# Editing a nanobody against toxin CcdB

The target was toxin CcdB from Alphaproteobacteria: MARFDVHRLKGAPDLLVVNVQAEFLDHLGSRVVVPLAPLGSVRQEVFSTLKPEIEVGGEPYILSTPDLGAALLSEFGEYVANVEARYRDDITRALDVLLTGF

The starting nanobody binder, numbered sequentially along its chain, was: QLQLQESGPGLVKPSETLSLTCTVSGGSINRIWLAWGWIRQPPGKGLEWIGDIDSSGSTNYNPSLENRVTISVDTSKNQFSLKLSSVTAADTAVYYCARRILLYDPPDGIDVRGQGTLVTVSS

Predicted complex (target, then binder):
Amino acid sequence: MARFDVHRLKGAPDLLVVNVQAEFLDHLGSRVVVPLAPLGSVRQEVFSTLKPEIEVGGEPYILSTPDLGAALLSEFGEYVANVEARYRDDITRALDVLLTGF
Amino acid sequence: QLQLQESGPGLVKPSETLSLTCTVSGGSINRIWLAWGWIRQPPGKGLEWIGDIDSSGSTNYNPSLENRVTISVDTSKNQFSLKLSSVTAADTAVYYCARRILLYDPPDGIDVRGQGTLVTVSS
Repeated sequence: MARFDVHRLKGAPDLLVVNVQAEFLDHLGSRVVVPLAPLGSVRQEVFSTLKPEIEVGGEPYILSTPDLGAALLSEFGEYVANVEARYRDDITRALDVLLTGF
Repeated sequence: QLQLQESGPGLVKPSETLSLTCTVSGGSINRIWLAWGWIRQPPGKGLEWIGDIDSSGSTNYNPSLENRVTISVDTSKNQFSLKLSSVTAADTAVYYCARRILLYDPPDGIDVRGQGTLVTVSS
């Protein structure tokens, strides 16, 4: 399981999450993840620096950065994609805005 | 397999409190991004969202019912419950417990539902 991997959660396959945890912490039993909200799942979502667009499998999602949380390794289901090549900077910037304000 | 099972009395007298319990098996109720709640379908009518509760204990109730609704969770029993006070015949319905993904605005995002239980309000 690599950083910036997108997975479904076991028991909740409509919920996609992005692993944002640093890889040197791979010995831990959990990962910090950010859920992806499908475009149109909420009435008034617009893309922003805090909530950038992430395209996965040709479908647009909003990175719901304020909703980040921990998932146990046993909770991860199907691997969907890795988004590092296209979205590393956008995701890192979103986390910086959330955690530091910059 | 995650399963939700409703239990409680099928008959409730007017003005009393309707009380139902949902038992969750095959998964933990104490999970982030998920809410646990209740929907109902009165005879001949569509589904109505009643409300839900998340792992932090935060509740979100249908405004038309909120003065009469309490939803609570018992993590030690992996259960959550509904209390609807001061019932009338209009509260006769099939009641379903459900899981909802919090990223959606309610009533959207229901991804698991119980089989339902008929509750009749009658003297």

All structures and binding effects described here were predicted, and none was measured.

## R to S at position 31

Changing R to S at position 31, in CDR1, left predicted binding about the same. The arginine had formed a salt bridge with target E75, whereas serine made no lasting contact, so the bridge appeared dispensable in this setting. The starting design was kept.

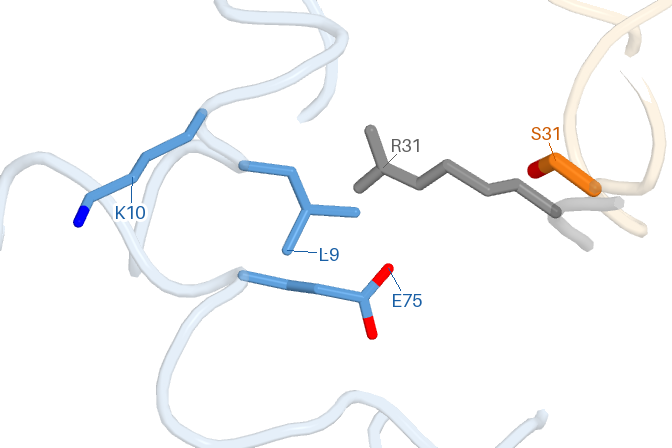
R to S at position 31, with the old side chain gray, the new one orange, and target L9, K10 and E75 blue. The close-ups each come from a single predicted structure, whose polar contacts are dashed; the text goes by what most predictions agree on, which may be fewer bonds.

## L to D at position 103

The mutant with L to D at position 103, in CDR3, was a much poorer predicted binder. Leucine had rested against target L15, P35 and D67, and the mutant could not be placed reliably. Aspartate probably suffered from bringing negative charge beside both nonpolar side chains and another aspartate.

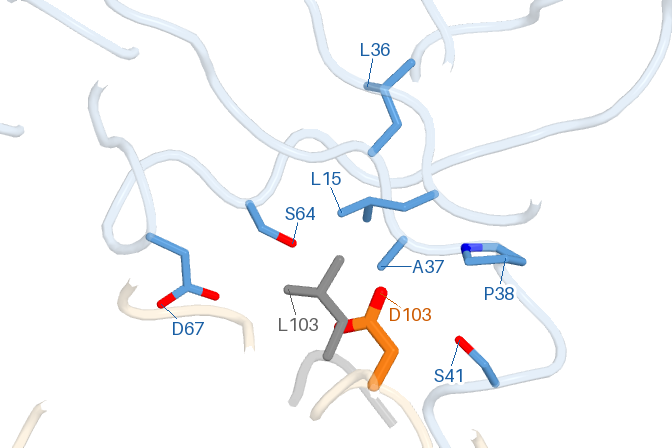
L to D at position 103, with target L15, A37, S64 and D67.

## L to G at position 103 and Y to F at position 104

Together, L to G at position 103 and Y to F at position 104 were predicted to be very damaging. The tyrosine had lain against target P38 and S41. Phenylalanine removed only its hydroxyl, while glycine removed the neighboring side chain entirely and may have loosened the loop, but neither edit was tested alone.

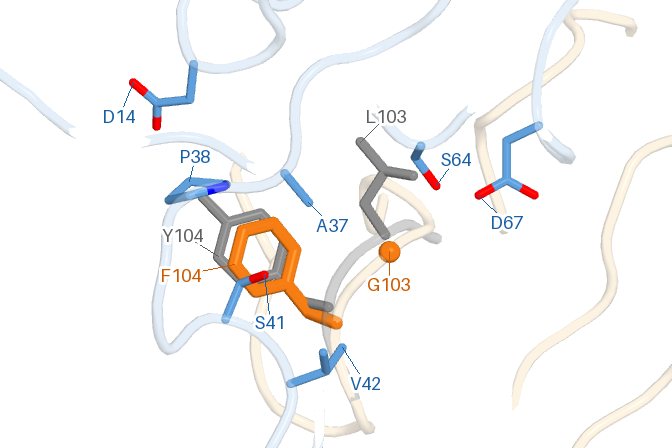
G103 and F104 laid onto the earlier pose, with target A37, P38, S41 and D67.

## R to H at position 31 and D to P at position 105

Predicted binding was far weaker with R to H at position 31 and D to P at position 105. The original residues had met target E75 and V42, respectively. Proline may have distorted CDR3, although no dependable complex emerged to show either edit's effect.

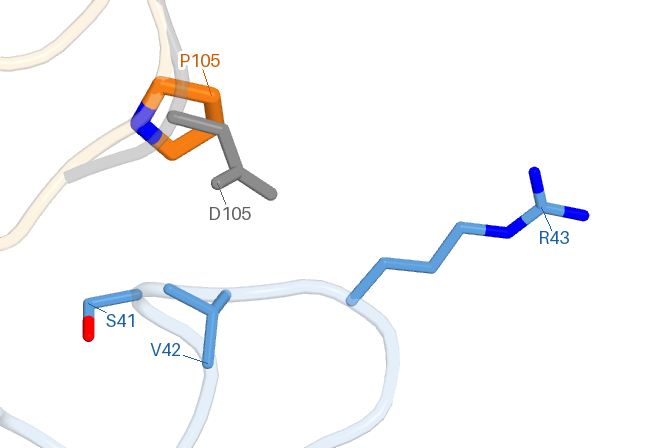
D to P at position 105 laid onto the earlier pose, with target S41, V42 and R43.

## W to L at position 33 and Y to N at position 104

Combining W to L at position 33 with Y to N at position 104 gave a much poorer predicted binder. Tryptophan had covered target L9, L15, V17, V33, P35 and G69 and hydrogen-bonded to the backbone of target D67. Leucine could offer neither that breadth nor that bond, though losing the tyrosine ring may also have mattered.

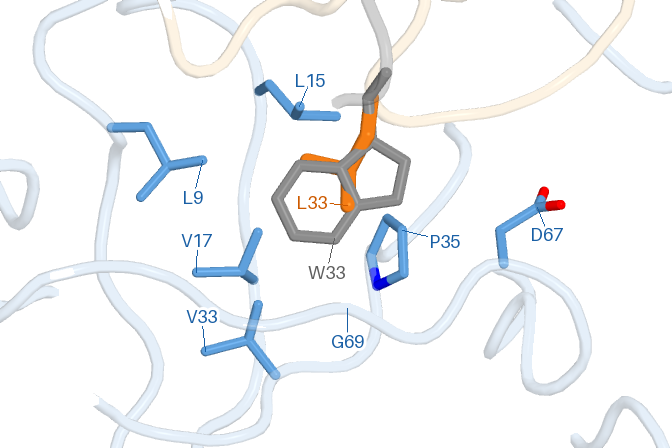
W to L at position 33, with target L9, L15, V33 and D67.

## Y to K at position 104

On its own, Y to K at position 104 was predicted to be highly damaging, and the binding arrangement became uncertain. A flexible, positively charged side chain was probably a poor replacement for the neutral ring beside target P38 and S41.

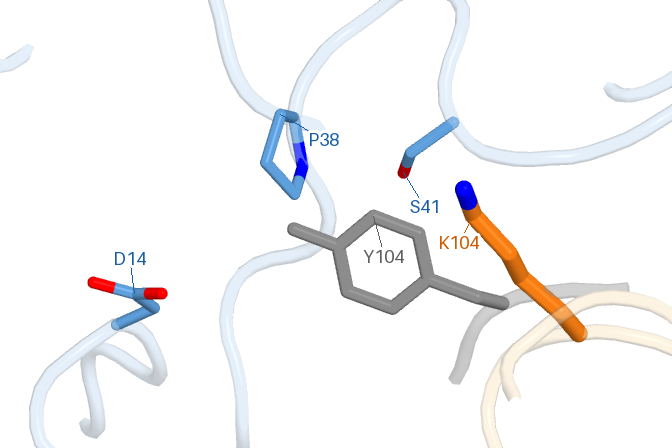
Y to K at position 104, with target D14, P38 and S41.

## L to K at position 103 and Y to M at position 104

With L to K at position 103 and Y to M at position 104, predicted binding was much weaker. The new contacts could not be established. Burying lysine near target L15 and P35 may have been costly despite the nearby acidic target D67, but methionine's share remained unknown.

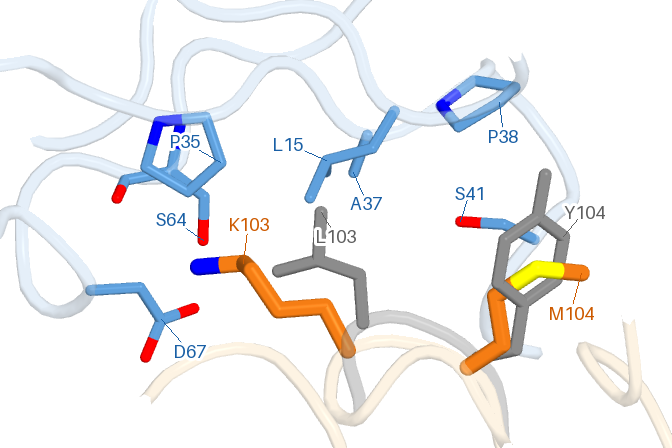
K103 and M104 laid onto the earlier pose, with target L15, P35, P38 and D67.

## I to R at position 101 and D to L at position 111

The mutant carrying I to R at position 101 and D to L at position 111 was a far poorer predicted binder. Isoleucine had leaned on target D14, while the binder's aspartate only grazed target G11 and A12. Arginine might have paired with target D14, but no reliable complex resulted, and the contacts did not explain the loss.

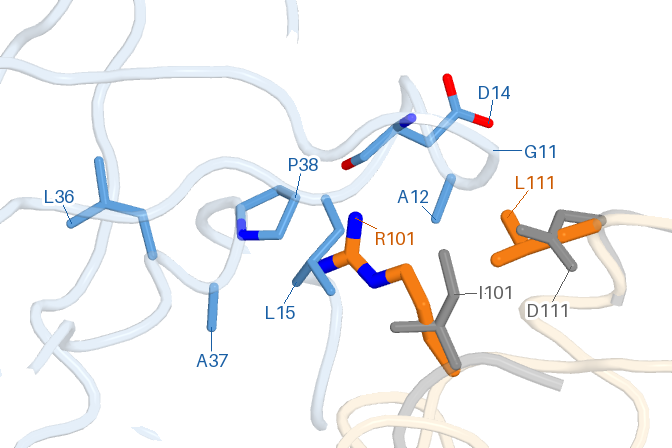
R101 and L111 laid onto the earlier pose, with target G11, A12 and D14.

## L to A at position 103

The edit of L to A at position 103 was predicted to be advantageous. Alanine only brushed target P35, A37, V42, S64 and D67, yet other residues gained. Binder Y104 reached target A37 and hydrogen-bonded to the backbone of target D14, and binder W33 met target A71. The smaller side chain probably let the loops settle more closely. This mutant became the best design so far.

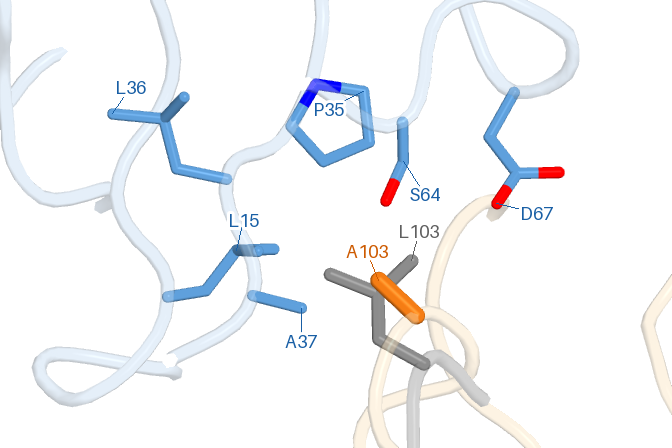
L to A at position 103, with target L15, P35, A37 and D67.

## A to V at position 103 and Y to Q at position 104

Predicted binding was stronger after A to V at position 103 and Y to Q at position 104. Valine sat firmly against target P35, A37, S64 and D67, apparently filling space that alanine had left. Glutamine kept the contacts with target P38 and S41 but not those with A37 and D14. Elsewhere, binder R31 and R99 gained target L9 and A12, respectively, while binder D105 lost target V42. Both edits were carried forward.

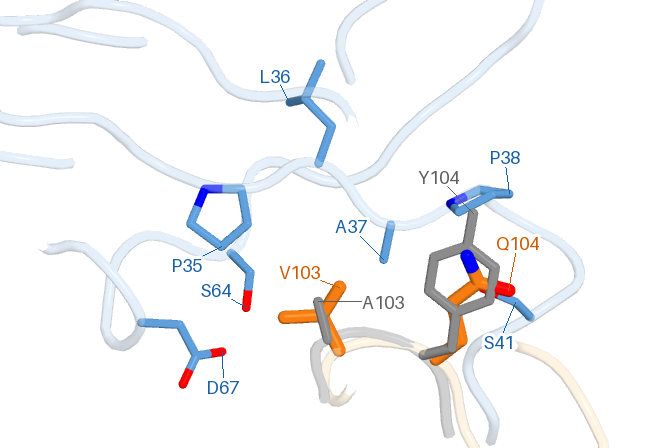
A to V at position 103 and Y to Q at position 104, with target P35, A37, P38 and S41.

## Q to Y at position 104

Reverting Q to Y at position 104 was predicted to be tolerated, with little net change. Tyrosine regained its bond to the backbone of target D14 and binder D105 regained target V42, but binder R31 and R99 lost contacts. Since either residue served here, valine probably accounted for the preceding gain. The best design so far kept glutamine.

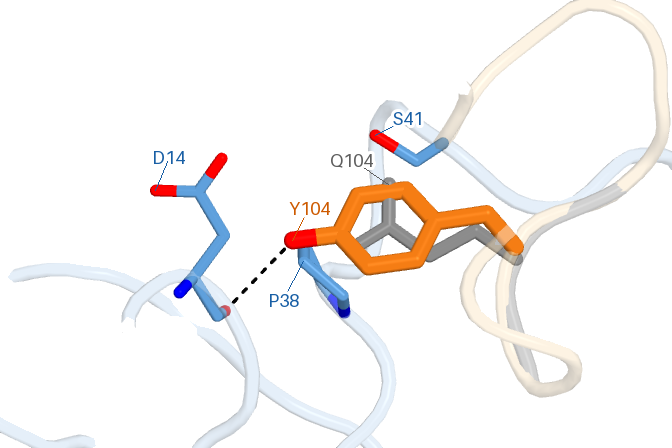
Q to Y at position 104, with target D14, P38 and S41.

## V to Y at position 103 and D to E at position 105

A much poorer predicted binder resulted from V to Y at position 103 and D to E at position 105. The aspartate had hydrogen-bonded with the backbones of target S41 and R43. Tyrosine may have overfilled valine's site, or the longer glutamate may have disturbed those bonds; the model was too uncertain to tell.

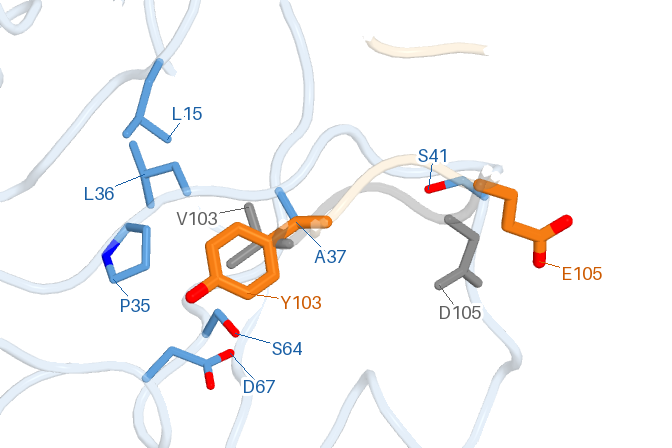
V to Y at position 103 and D to E at position 105, with target P35, S41 and D67.

## L to F at position 34

Changing L to F at position 34, in CDR1, gave a better predicted binder. Leucine had scarcely reached target A12, whereas phenylalanine lay against target L9, A12 and L15. Its ring probably extended the nonpolar contact beside binder W33, outweighing the contacts that binder R31 and R99 lost with target L9, K10 and A12. This mutant became the best design so far.

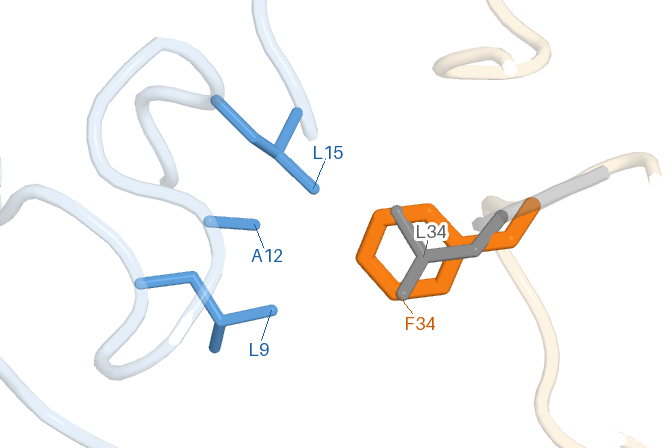
L to F at position 34, with target L9, A12 and L15.

## W to M at position 33 and D to E at position 108

The pairing of W to M at position 33 and D to E at position 108 was predicted to be very damaging. Methionine touched target L15, V33, P35 and L68 but lost L9, G69 and the bond to the D67 backbone. Binder F34 also lost target L9, and new contacts from binder R31 and I32 did not compensate. Both acids at position 108 met target S41, which suggested, without isolating it, that losing tryptophan was the greater cost.

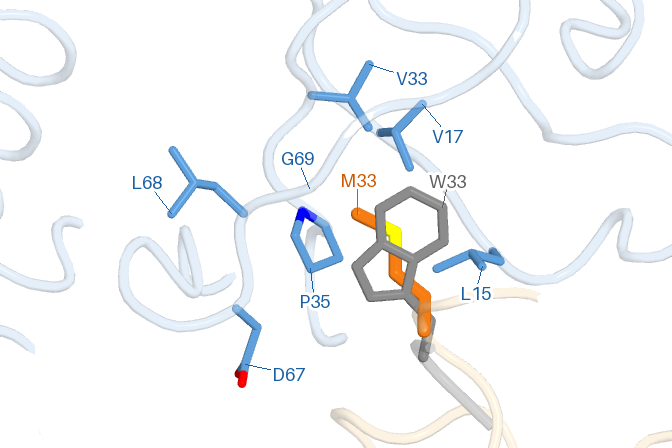
W to M at position 33, with target L15, V33, P35 and L68.

## R to H at position 31

Predicted binding became far weaker with R to H at position 31. The salt bridge to target E75 gave way to a glancing contact, while binder F34 lost target L9 and binder D108 lost target S41. Because serine had been tolerated earlier, the missing bridge was an incomplete explanation. The histidine ring may have shifted the binder, or this later design may have relied more on arginine.

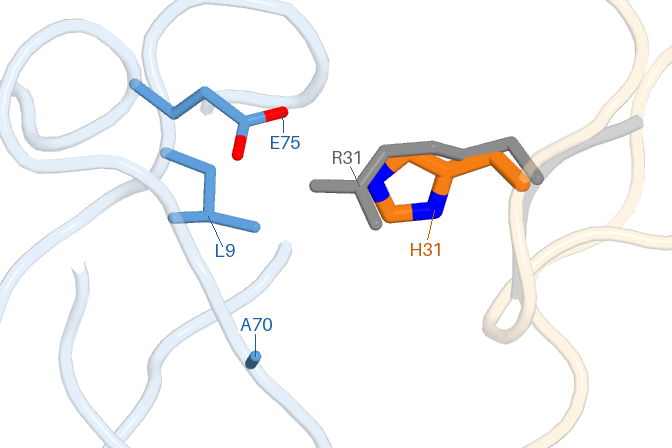
R to H at position 31, with target L9, A70 and E75.

## F to L at position 34 and D to P at position 105

The mutant with F to L at position 34 and D to P at position 105 was a much poorer predicted binder, with no trustworthy placement. It lacked the helpful ring and an aspartate that had engaged target S41, V42 and R43. Proline, rigid and without a backbone NH, may have disrupted the hydrogen bonding there, though it was never tested alone.

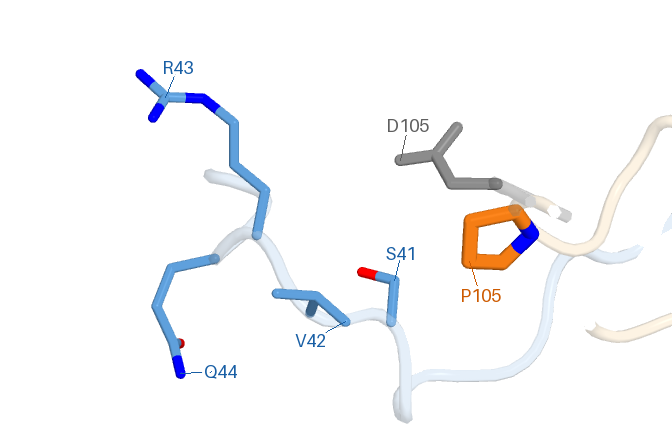
D to P at position 105, with target S41, V42, R43 and Q44.

## W to G at position 33

The edit of W to G at position 33 was predicted to be severely damaging, and no convincing complex remained. Glycine had no side chain to cover target L9, L15, V33 and G69 or to bond with the D67 backbone, supporting tryptophan's role as an anchor.

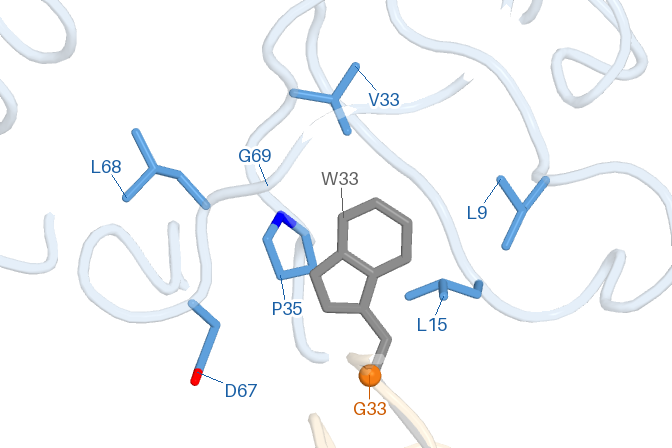
W to G at position 33 laid onto the earlier pose, with target L9, L15, V33 and D67.

## R to I at position 99

With R to I at position 99, predicted binding was much weaker and the binder's placement doubtful. Arginine had hydrogen-bonded to the backbone of target G11. The shorter, nonpolar isoleucine side chain could not do so, which plausibly explained the loss.

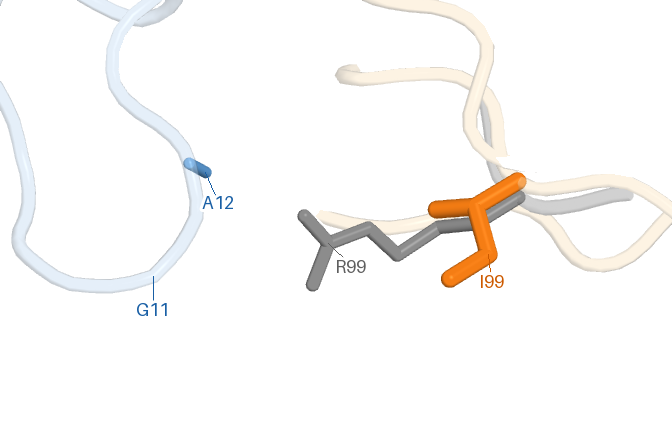
R to I at position 99 laid onto the earlier pose, with target G11 and A12.

## F34, V103 and Q104 together

The best design overall carried L to F at position 34, L to V at position 103 and Y to Q at position 104. It was a far better predicted binder than the start.

Its sequence was: QLQLQESGPGLVKPSETLSLTCTVSGGSINRIWFAWGWIRQPPGKGLEWIGDIDSSGSTNYNPSLENRVTISVDTSKNQFSLKLSSVTAADTAVYYCARRILVQDPPDGIDVRGQGTLVTVSS

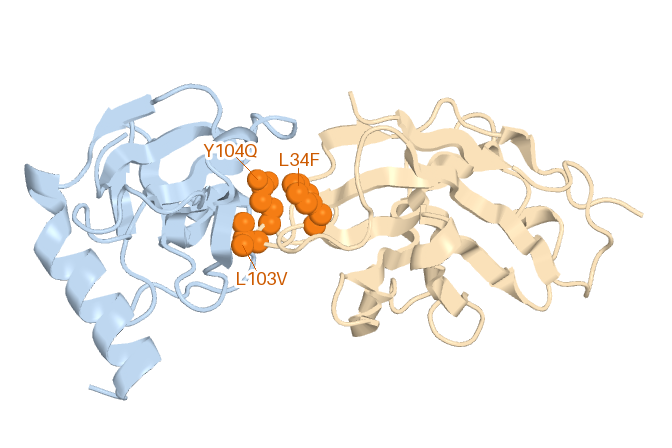
The final complex, with the target pale blue, the binder pale orange and side chains differing from the start as orange spheres.

The predictions favored a binder with aromatic W33 and F34 over the nonpolar patch around target L9 and L15, the tryptophan also bonding to the target backbone. At binder position 103 they favored a compact nonpolar residue, with valine apparently fitting best, and at position 104 either glutamine or tyrosine. Around this core, binder R31 paired with target E75, binder R99 and D105 bonded to the target backbone, and binder I101 and D108 added packing.

Single edits argued against removing the W33 side chain and against aspartate at position 103, lysine at 104, histidine at 31 and isoleucine at 99. Paired edits warned, less conclusively, against leucine or methionine at 33, glycine, lysine or tyrosine at 103, and proline at 105.